An antibody Fv against a TfoX N-terminal domain

The binder covers a surface of strands and loops where lysines and arginines lie among aromatic and methionine side chains. That surface belongs to a TfoX N-terminal domain-containing protein from Planctomycetia.

Target sequence: MAYDELLARRVRPFLAGYPGFSEKRMFGGIAYFLDGNWCIGIFKESMVVRVGLEDYEAALQEPHVTPFGSEGRTMRGWVMVDPLGLEDLPAVRAWVERGAAFVETLPPKE

Starting Fv: VH: QVQLQESGPGLVKPSETLSLTCSISGVSVSSEEWSWIRQSPGKGLEWIGYINYEGSINYNPSLKSRLTISVDTSKNQFSLKITSVTAADTAVYYCASGDVDKDFALDYWGQGTPVTVSS VL: EIVLTQSPATLSVSPGGRASLSCRASQSVEDDLSWYQQKPGQAPRLVIYGASNRATDISPRFSGSRSGTDFNLTISRMQSGDFAVYFCQQAFGGTYTFGQGTKLEIK

In silico complex, binder last:
């Protein structure tokens, strides 16, 4: 199983109302896009948030947050929030809004 | 429109350094992941290495000791050097780009530039 | 090193027919596999990314799928522009590798 569908159901409503919302399977999980820019990902029980380079170090200081990446690659500007950082809806909403705030500063794609 | 164009000498002598440049338009070199790929005559695509938007570099381990990839942000270009070339380095060389939005798949490619290593 | 093995080496299909091309990874790459089309004298062109997502302006006649480490590219209702060499490529981790290619030719 590539991602927790219950987590996806909790997350998706916070993004679905944004302009240009779309979703795709990517990176072995599910990815949520705003105007073609990847904003939020769900992988297993964790949530990946695109916070951007300026907010990156601050986001990493939050509890239950680790760098996102794969073997041999760390993707700066992206953080992974572990399940303990996602225990209630206000925490989930705050992370989603943080990612959306950054992604909305990017030029639309496709 | 994102466009990529390779440039450099088409002929390089054995033991010398192959040096190529990729010129980029339509997007900043600082915003994507940029790769060099080569294709030997008749078949075979081989990834050489990439440089990402933060300047971090990964090289193909089999070539790593001879490779340098670099960026010139003022010219919106990135470059490849391969030292101590042999006939095995004869290939068509491509620059290409991808980003996280398409799983780092190589969405944009240059037209390719043939390089022959010969005395 | 992750090795991608494509089969068959050559596939002959009549116009209007269906082609199925295979790519097997030597270890898990999750969904981080893409497919490229290359015609003579041209650069490769992205067709499928993330195992199953069509690239921009790619006909719905192209579809990609994954079962474990086995990946397939299917092309239905083959048109003259579809006869080319197809490569798979993995982007798992920080190093990329390509399959050796399948030549799709007119029968």
């Amino acid at each position: 199983m590539a991602y927790d569908e219950l987590l996806a159901r909790r997350v998706r409503p916070f993004l679905a109302g944004y302009p240009g919302f779309s979703e795709k399977r990517m990176f072995g999980g599910i990815a949520y896009f705003l105007d073609g820019n990847w904003c939020i990902g769900i992988f297993k029980e964790s949530m990946v948030v695109r916070v951007g380079l300026e907010d990156y170090e601050a986001a990493l200081q939050e509890p239950h947050v680790t760098p996102f990446g794969s073997e041999g690659r760390t993707m700066r500007g992206w953080v992974m929030v572990d399940p303990l950082g996602l225990e209630d809806l206000p925490a989930v909403r705050a992370w989603v809004e943080r990612g959306a705030a950054f992604v909305e500063t990017l030029p639309p794609k496709e | 429109q994102v466009q990529l164009q390779e440039s450099g000498p088409g002929l390089v002598k054995p033991s010398e350094t192959l040096s190529l440049t990729c010129s980029i338009s339509g997007v900043s070199v600082s915003s994507e992941e940029w790769s060099w790929i080569r294709q030997s005559p008749g078949k075979g695509l081989e990834w050489i290495g990439y440089i990402n938007y933060e300047g971090s570099i990964n090289y193909n381990p089999s070539l790593k000791s001879r490779l340098t990839i670099s960026v010139d942000t003022s010219k919106n270009q990135f470059s490849l050097k391969i030292t101590s070339v042999t006939a095995a380095d004869t290939a068509v060389y491509y620059c290409a780009s991808g980003d996280v939005d398409k799983d780092f798949a190589l969405d944009y490619w240059g037209q390719g530039t043939p390089v022959t290593v010969s005395s | 090193e992750i090795v991608l093995t494509q089969s068959p080496a050559t596939l002959s299909v009549s116009p209007g027919g269906r082609a199925s091309l295979s790519c097997r990874a030597s270890q898990s790459v999750e969904d981080d596999l893409s497919w490229y089309q290359q015609k003579p004298g041209q650069a490769p062109r992205l067709v499928i990314y993330g195992a199953s997502n069509r690239a921009t302006d790619i006909s719905p006649r192209f579809s990609g799928s994954r079962s474990g480490t086995d990946f397939n590219l299917t092309i239905s209702r083959m048109q003259s522009g579809d006869f080319a060499v197809y490569f798979c490529q993995q982007a798992f981790g920080g190093t990329y590798t390509f399959g050796q290619g399948t030549k799709l030719e007119i029968k």

All structures and binding effects here are computed, and none is measured. Numbering runs sequentially along each chain. Residues marked heavy or light are the binder's, and all others are the target's. Each variant is compared with the parent, the best design up to that point.

The variant with heavy p.Asp101Arg and light p.Asn53Arg is predicted to bind far less tightly than the parent. In the parent, heavy Asp101 in CDR-H3 forms salt bridges with Arg50 and Lys109 and hydrogen-bonds to the Trp38 backbone, while light Asn53 only grazes the target. The variant has no reliable placement, plausibly because arginine faces like charges.

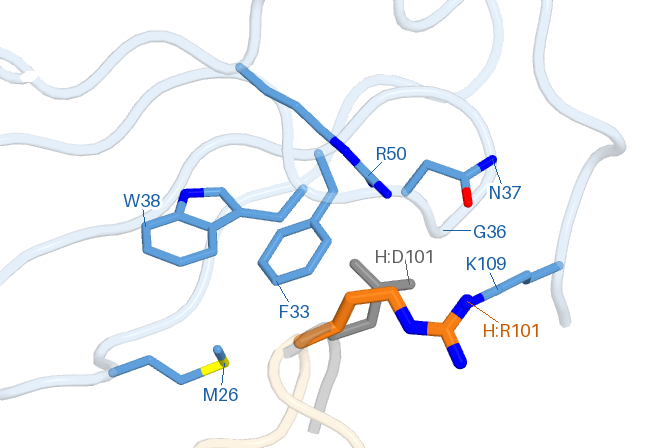
Heavy p.Asp101Arg overlaid on the parent's pose near Trp38, Arg50 and Lys109, with the old side chain gray, the new one orange and target residues blue. Only one of the repeated predictions is pictured each time, with dashes for its possible hydrogen bonds; the text counts only contacts that most of the models share.

For this binder, heavy p.Phe104Arg with light p.Thr56Asp is expected to hinder binding severely. Heavy Phe104 rests against Phe27, Arg73 and Met75, whereas light Thr56 just brushes Glu110. No dependable pose emerges. Replacing a packed ring with a charge beside Arg73 is the likelier cause, though neither change is tried alone.

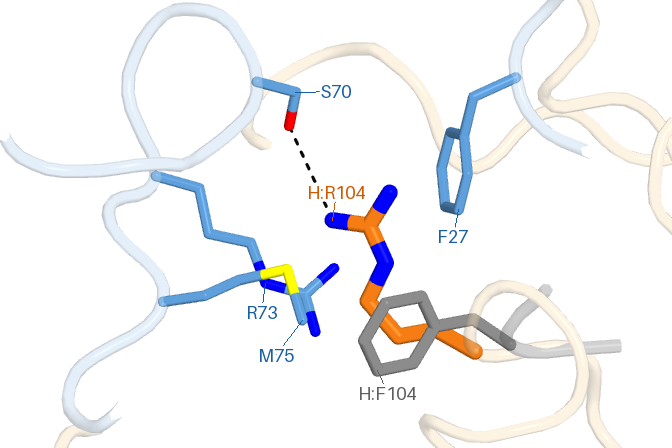
Heavy p.Phe104Arg with Phe27, Arg73 and Met75.

Think of heavy p.Glu54Asp with light p.Thr95Leu as a predicted upgrade. The shorter acid in CDR-H2 keeps the Arg76 salt bridge and the packing on Leu53 and Arg76. Light position 95 makes no lasting contact in either form, and heavy Val100 and heavy Phe104 lose Trp38 and Phe27, respectively. The contacts do not explain the gain. Both changes carry forward.

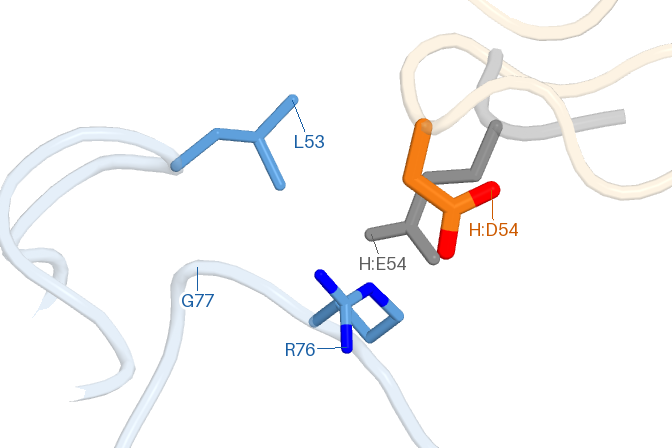
Heavy p.Glu54Asp with Leu53 and Arg76.

The heavy p.Asp103Leu variant is predicted to bind more tightly than the parent. Both side chains lie against Phe27, but leucine probably suits that nonpolar ring better than a carboxylate does. The binder also shifts: heavy Asp101 trades Arg50 and the Trp38 backbone for Lys24, and heavy Val27 and heavy Ser28 reach Lys109 and Pro107. This variant becomes the parent.

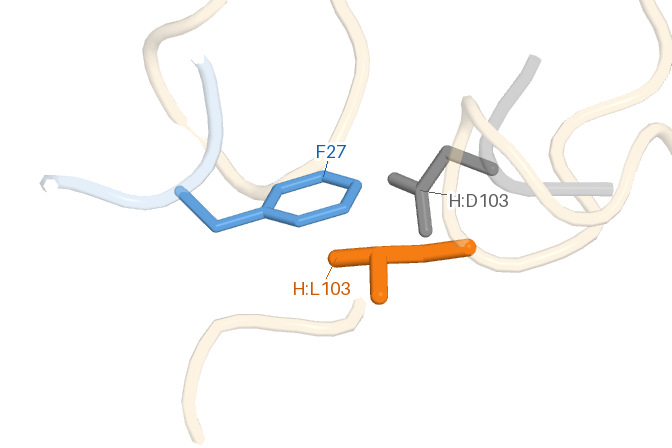
Heavy p.Asp103Leu with Phe27.

Together, heavy p.Asp101Gly and light p.Tyr49Met are computed to hinder binding. Glycine gives up the salt bridges to Lys24 and Lys109 and the packing on Met26 and Phe33. Methionine in the light framework contacts Phe27 as the tyrosine does, so the missing acid is the more probable cause.

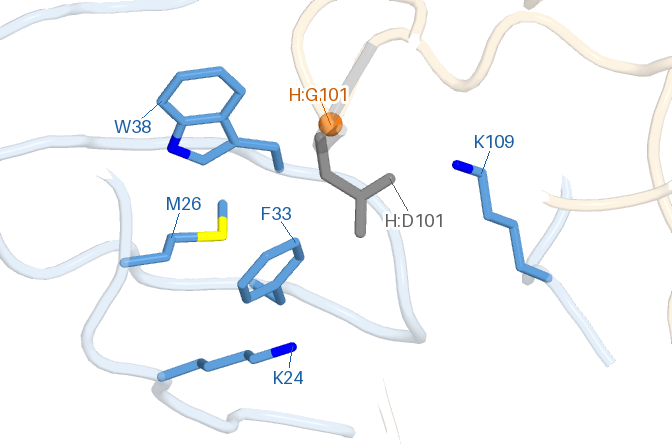
Heavy p.Asp101Gly with Lys24, Met26, Phe33 and Lys109.

Heavy p.Tyr53Phe with light p.Tyr96Arg is a large predicted downgrade. In the parent, heavy Tyr53 packs against Arg76 and hydrogen-bonds to its backbone, and light Tyr96 hydrogen-bonds to Arg73. The pair removes both hydroxyls and may set one arginine against another. The model finds no convincing pose.

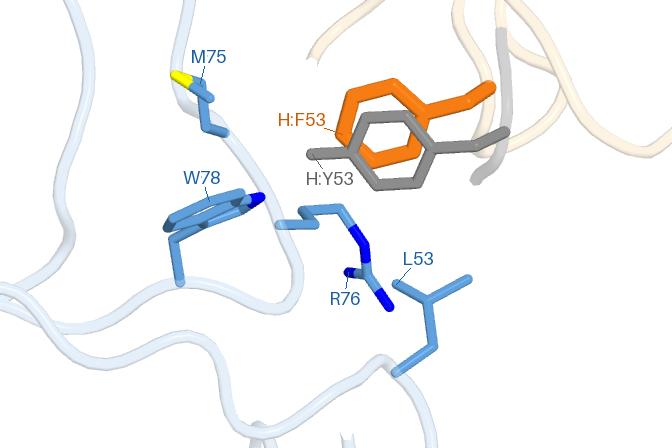
Heavy p.Tyr53Phe with Leu53, Arg76 and Trp78.

The variant with heavy p.Tyr53Phe alone is predicted to bind far less tightly than the parent. Phenylalanine loses the bond to the Arg76 backbone and only skims Leu53, Arg76 and Trp78. The binder shifts, and heavy Asp101 returns to Arg50 and Trp38. Since only a hydroxyl is removed, that group appears to hold the ring in place.

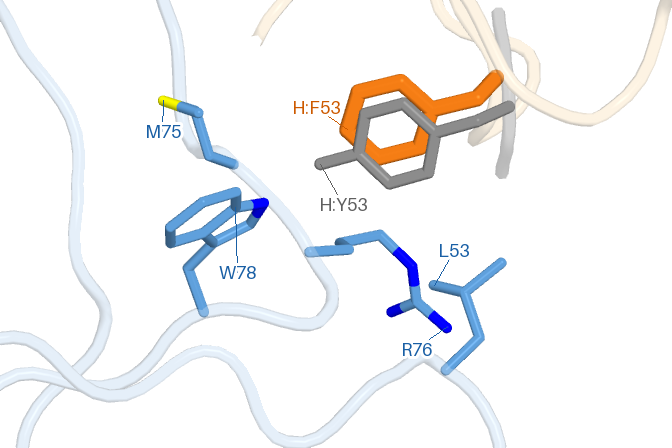
Heavy p.Tyr53Phe with Leu53, Met75, Arg76 and Trp78.

For this binder, light p.Asp32Tyr with light p.Phe92Arg is expected to help binding. In CDR-L1, an aspartate that hardly reaches Ser70 becomes a ring that packs against Ser70 and Phe27. In CDR-L3, arginine gives up the phenylalanine's contact with Gly72 and only grazes Ser70 and Glu71. The pose moves, restoring the bond from heavy Asp101 to the Trp38 backbone. The new packing may explain the gain, but the changes are not separated here. Both join the parent.

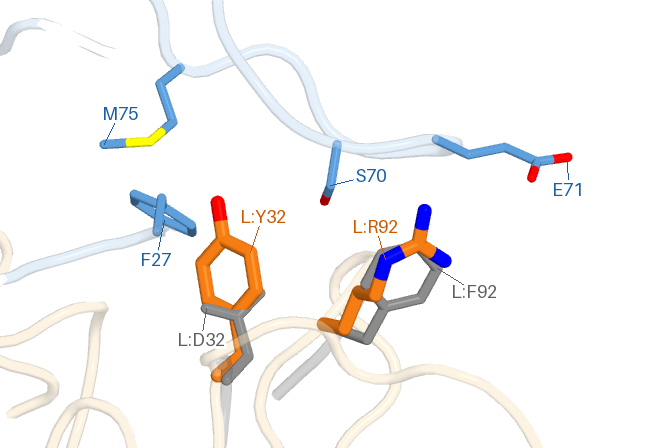
Light p.Asp32Tyr and light p.Phe92Arg near Phe27, Ser70 and Glu71, with the old binder overlaid on the new pose.

Think of heavy p.Asp54Gln as a predicted downgrade. Glutamine still lies against Arg76 but loses the salt bridge and the Leu53 contact. Both glutamate and aspartate make that bridge, which suggests that the charge matters.

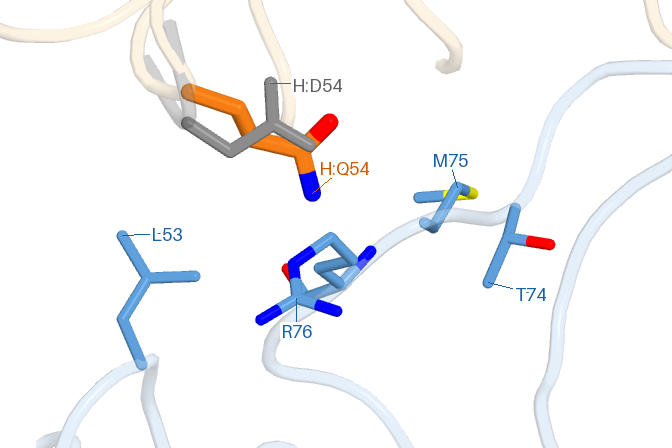
Heavy p.Asp54Gln with Leu53 and Arg76.

The variant with heavy p.Val100Ala and light p.Tyr96Leu is modelled as binding far less tightly than the parent. Heavy Val100 packs against Trp78, which alanine may be too short to reach, and leucine cannot supply the hydrogen bond from light Tyr96 to Arg73. With no reliable pose, the cause could be either loss or both.

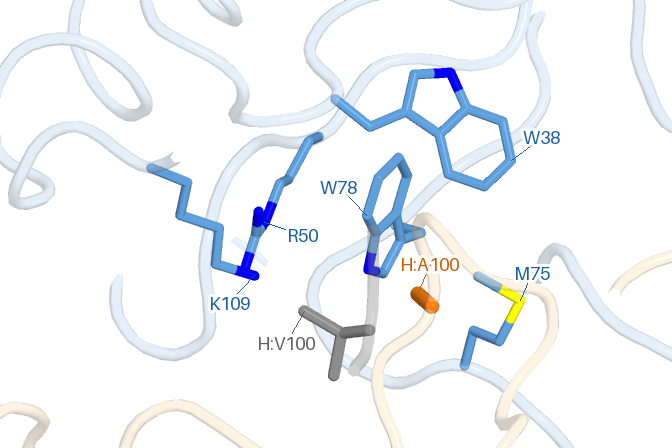
Heavy p.Val100Ala with Trp38, Met75 and Trp78.

Light p.Glu30Arg is predicted to hinder binding greatly. The glutamate only brushes Phe27 and Ser70, and the arginine actually packs on Phe27. Elsewhere, heavy Tyr53 loses Trp78 and light Tyr49 loses its packing on Lys24. The local contacts do not account for so large an effect, though a charge reversal near a basic surface may contribute.

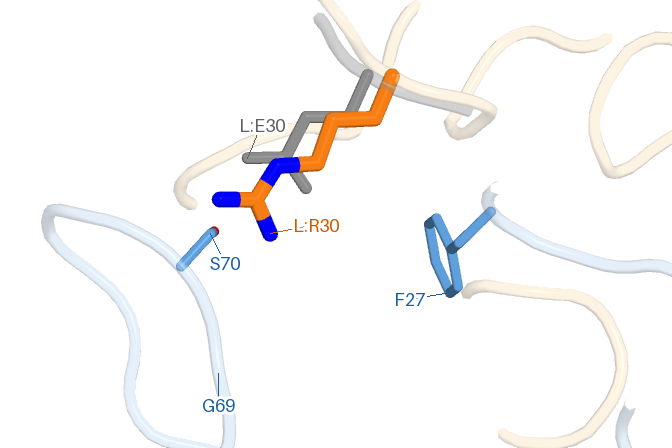
Light p.Glu30Arg with Phe27 and Ser70.

Heavy p.Asp54Tyr with heavy p.Asp101Lys amounts to a large computed downgrade. The pair removes the acids that bridge to Arg76, Arg50 and Lys109, and no credible pose remains. As with arginine at heavy 101, the lysine is probably repelled by its basic neighbours.

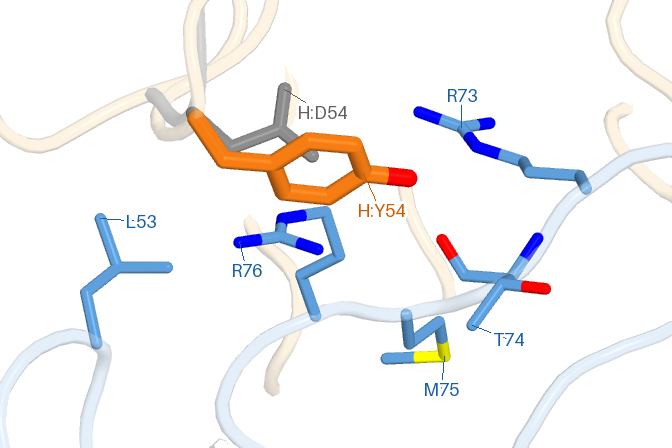
Heavy p.Asp54Tyr overlaid on the parent's pose near Leu53, Arg73 and Arg76.

The variant with heavy p.Glu32Leu and light p.Asn53Glu is predicted to bind much less tightly than the parent. Leucine in CDR-H1 cannot keep the salt bridge to Lys109. Glutamate in CDR-L2 loses the asparagine's hydrogen bond to the Arg25 backbone and merely skims Phe27. Heavy Asp101 also loses Asn37 and the Trp38 backbone, so the damage seems to spread beyond both sites.

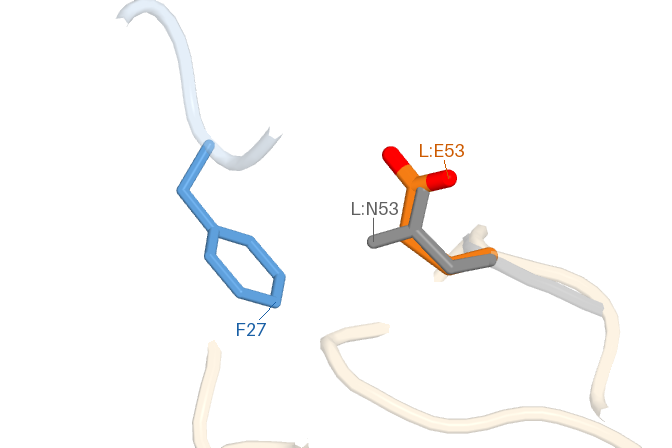
Light p.Asn53Glu near Phe27, with the old binder overlaid on the new pose.

For this binder, light p.Tyr32Glu is expected to hinder binding. Glutamate hydrogen-bonds to Ser70 but lacks the ring's packing on Phe27 and Ser70, and neighbouring light Asp31 loses its bond to the Phe27 backbone. This single change supports the inference that the site prefers a ring to an acid.

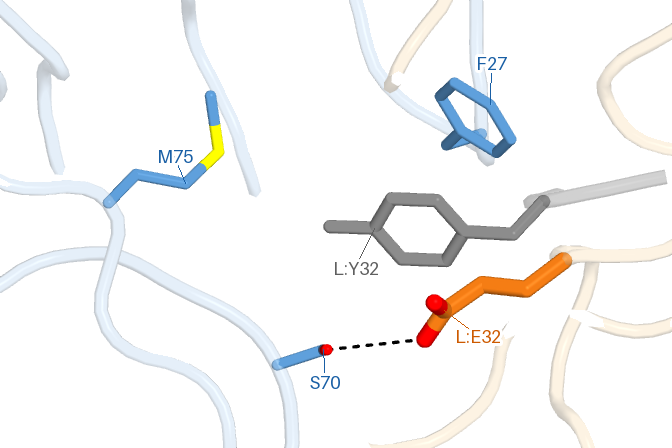
Light p.Tyr32Glu with Phe27 and Ser70.

Think of heavy p.Glu32Asp with light p.Tyr49Gln as roughly neutral for predicted binding. Aspartate keeps the Lys109 salt bridge, and heavy Asp99 gains packing on that lysine. Glutamine gives up the tyrosine's hydrogen bond and packing with Lys24. Either both changes are tolerated or their effects cancel, and the parent stays.

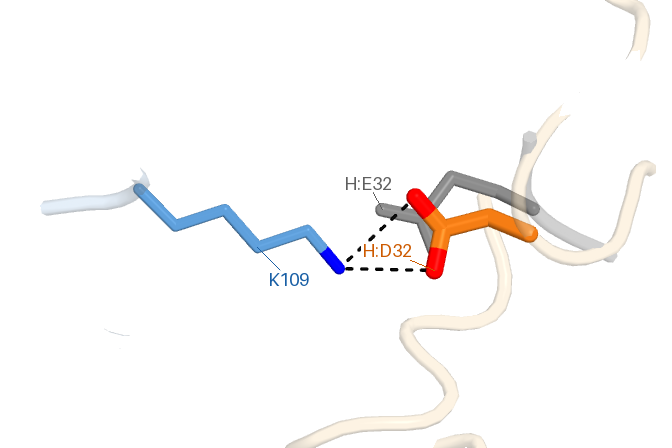
Heavy p.Glu32Asp with Lys109.

The variant with heavy p.Glu32Lys and heavy p.Tyr53Asp is predicted to bind less tightly than the parent. Neither new side chain holds a lasting contact. The Lys109 salt bridge goes, along with the tyrosine's backbone bond to Arg76 and its packing on Leu53, Arg76 and Trp78. Either loss could explain the result.

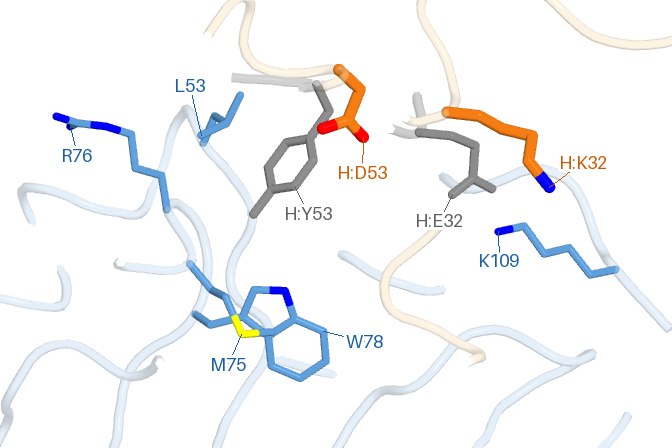
Heavy p.Tyr53Asp and heavy p.Glu32Lys with Leu53, Arg76, Trp78 and Lys109.

The best design carries heavy p.Glu54Asp and p.Asp103Leu with light p.Asp32Tyr, p.Phe92Arg and p.Thr95Leu. It is predicted to bind far better than the starting Fv, through a confidently modelled interface.

Final Fv: VH: QVQLQESGPGLVKPSETLSLTCSISGVSVSSEEWSWIRQSPGKGLEWIGYINYDGSINYNPSLKSRLTISVDTSKNQFSLKITSVTAADTAVYYCASGDVDKLFALDYWGQGTPVTVSS VL: EIVLTQSPATLSVSPGGRASLSCRASQSVEDYLSWYQQKPGQAPRLVIYGASNRATDISPRFSGSRSGTDFNLTISRMQSGDFAVYFCQQARGGLYTFGQGTKLEIK

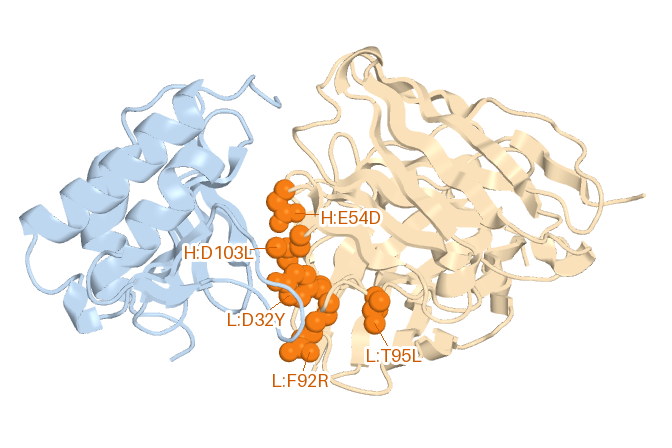
The final complex, with the target pale blue, the binder pale orange and side chains that differ from the start as orange spheres.

The predictions favor acids opposite the target's basic side chains: heavy 54 at Arg76, heavy 101 at Arg50 and Lys109, and heavy 32 at Lys109. Heavy Glu33 and heavy Asp99, both left unvaried, add bridges to Arg73 and Lys109. Around Phe27, they favor leucine at heavy 103 and tyrosine at light 32 over acids.

Heavy 53 appears to need tyrosine, hydroxyl included, for the Arg76 backbone. Heavy Val100 on Trp78, heavy Phe104 on Arg73 and Met75, and the hydrogen bonds from light Tyr96 to Arg73 and light Asn53 to the Arg25 backbone also look worth keeping, although that evidence comes from paired changes. The predictions argue against positive charge at light 30 and, again from pairs, at heavy 32, 101 and 104. They also argue against adding acids indiscriminately, since on this surface an acid fares best where it has a basic partner.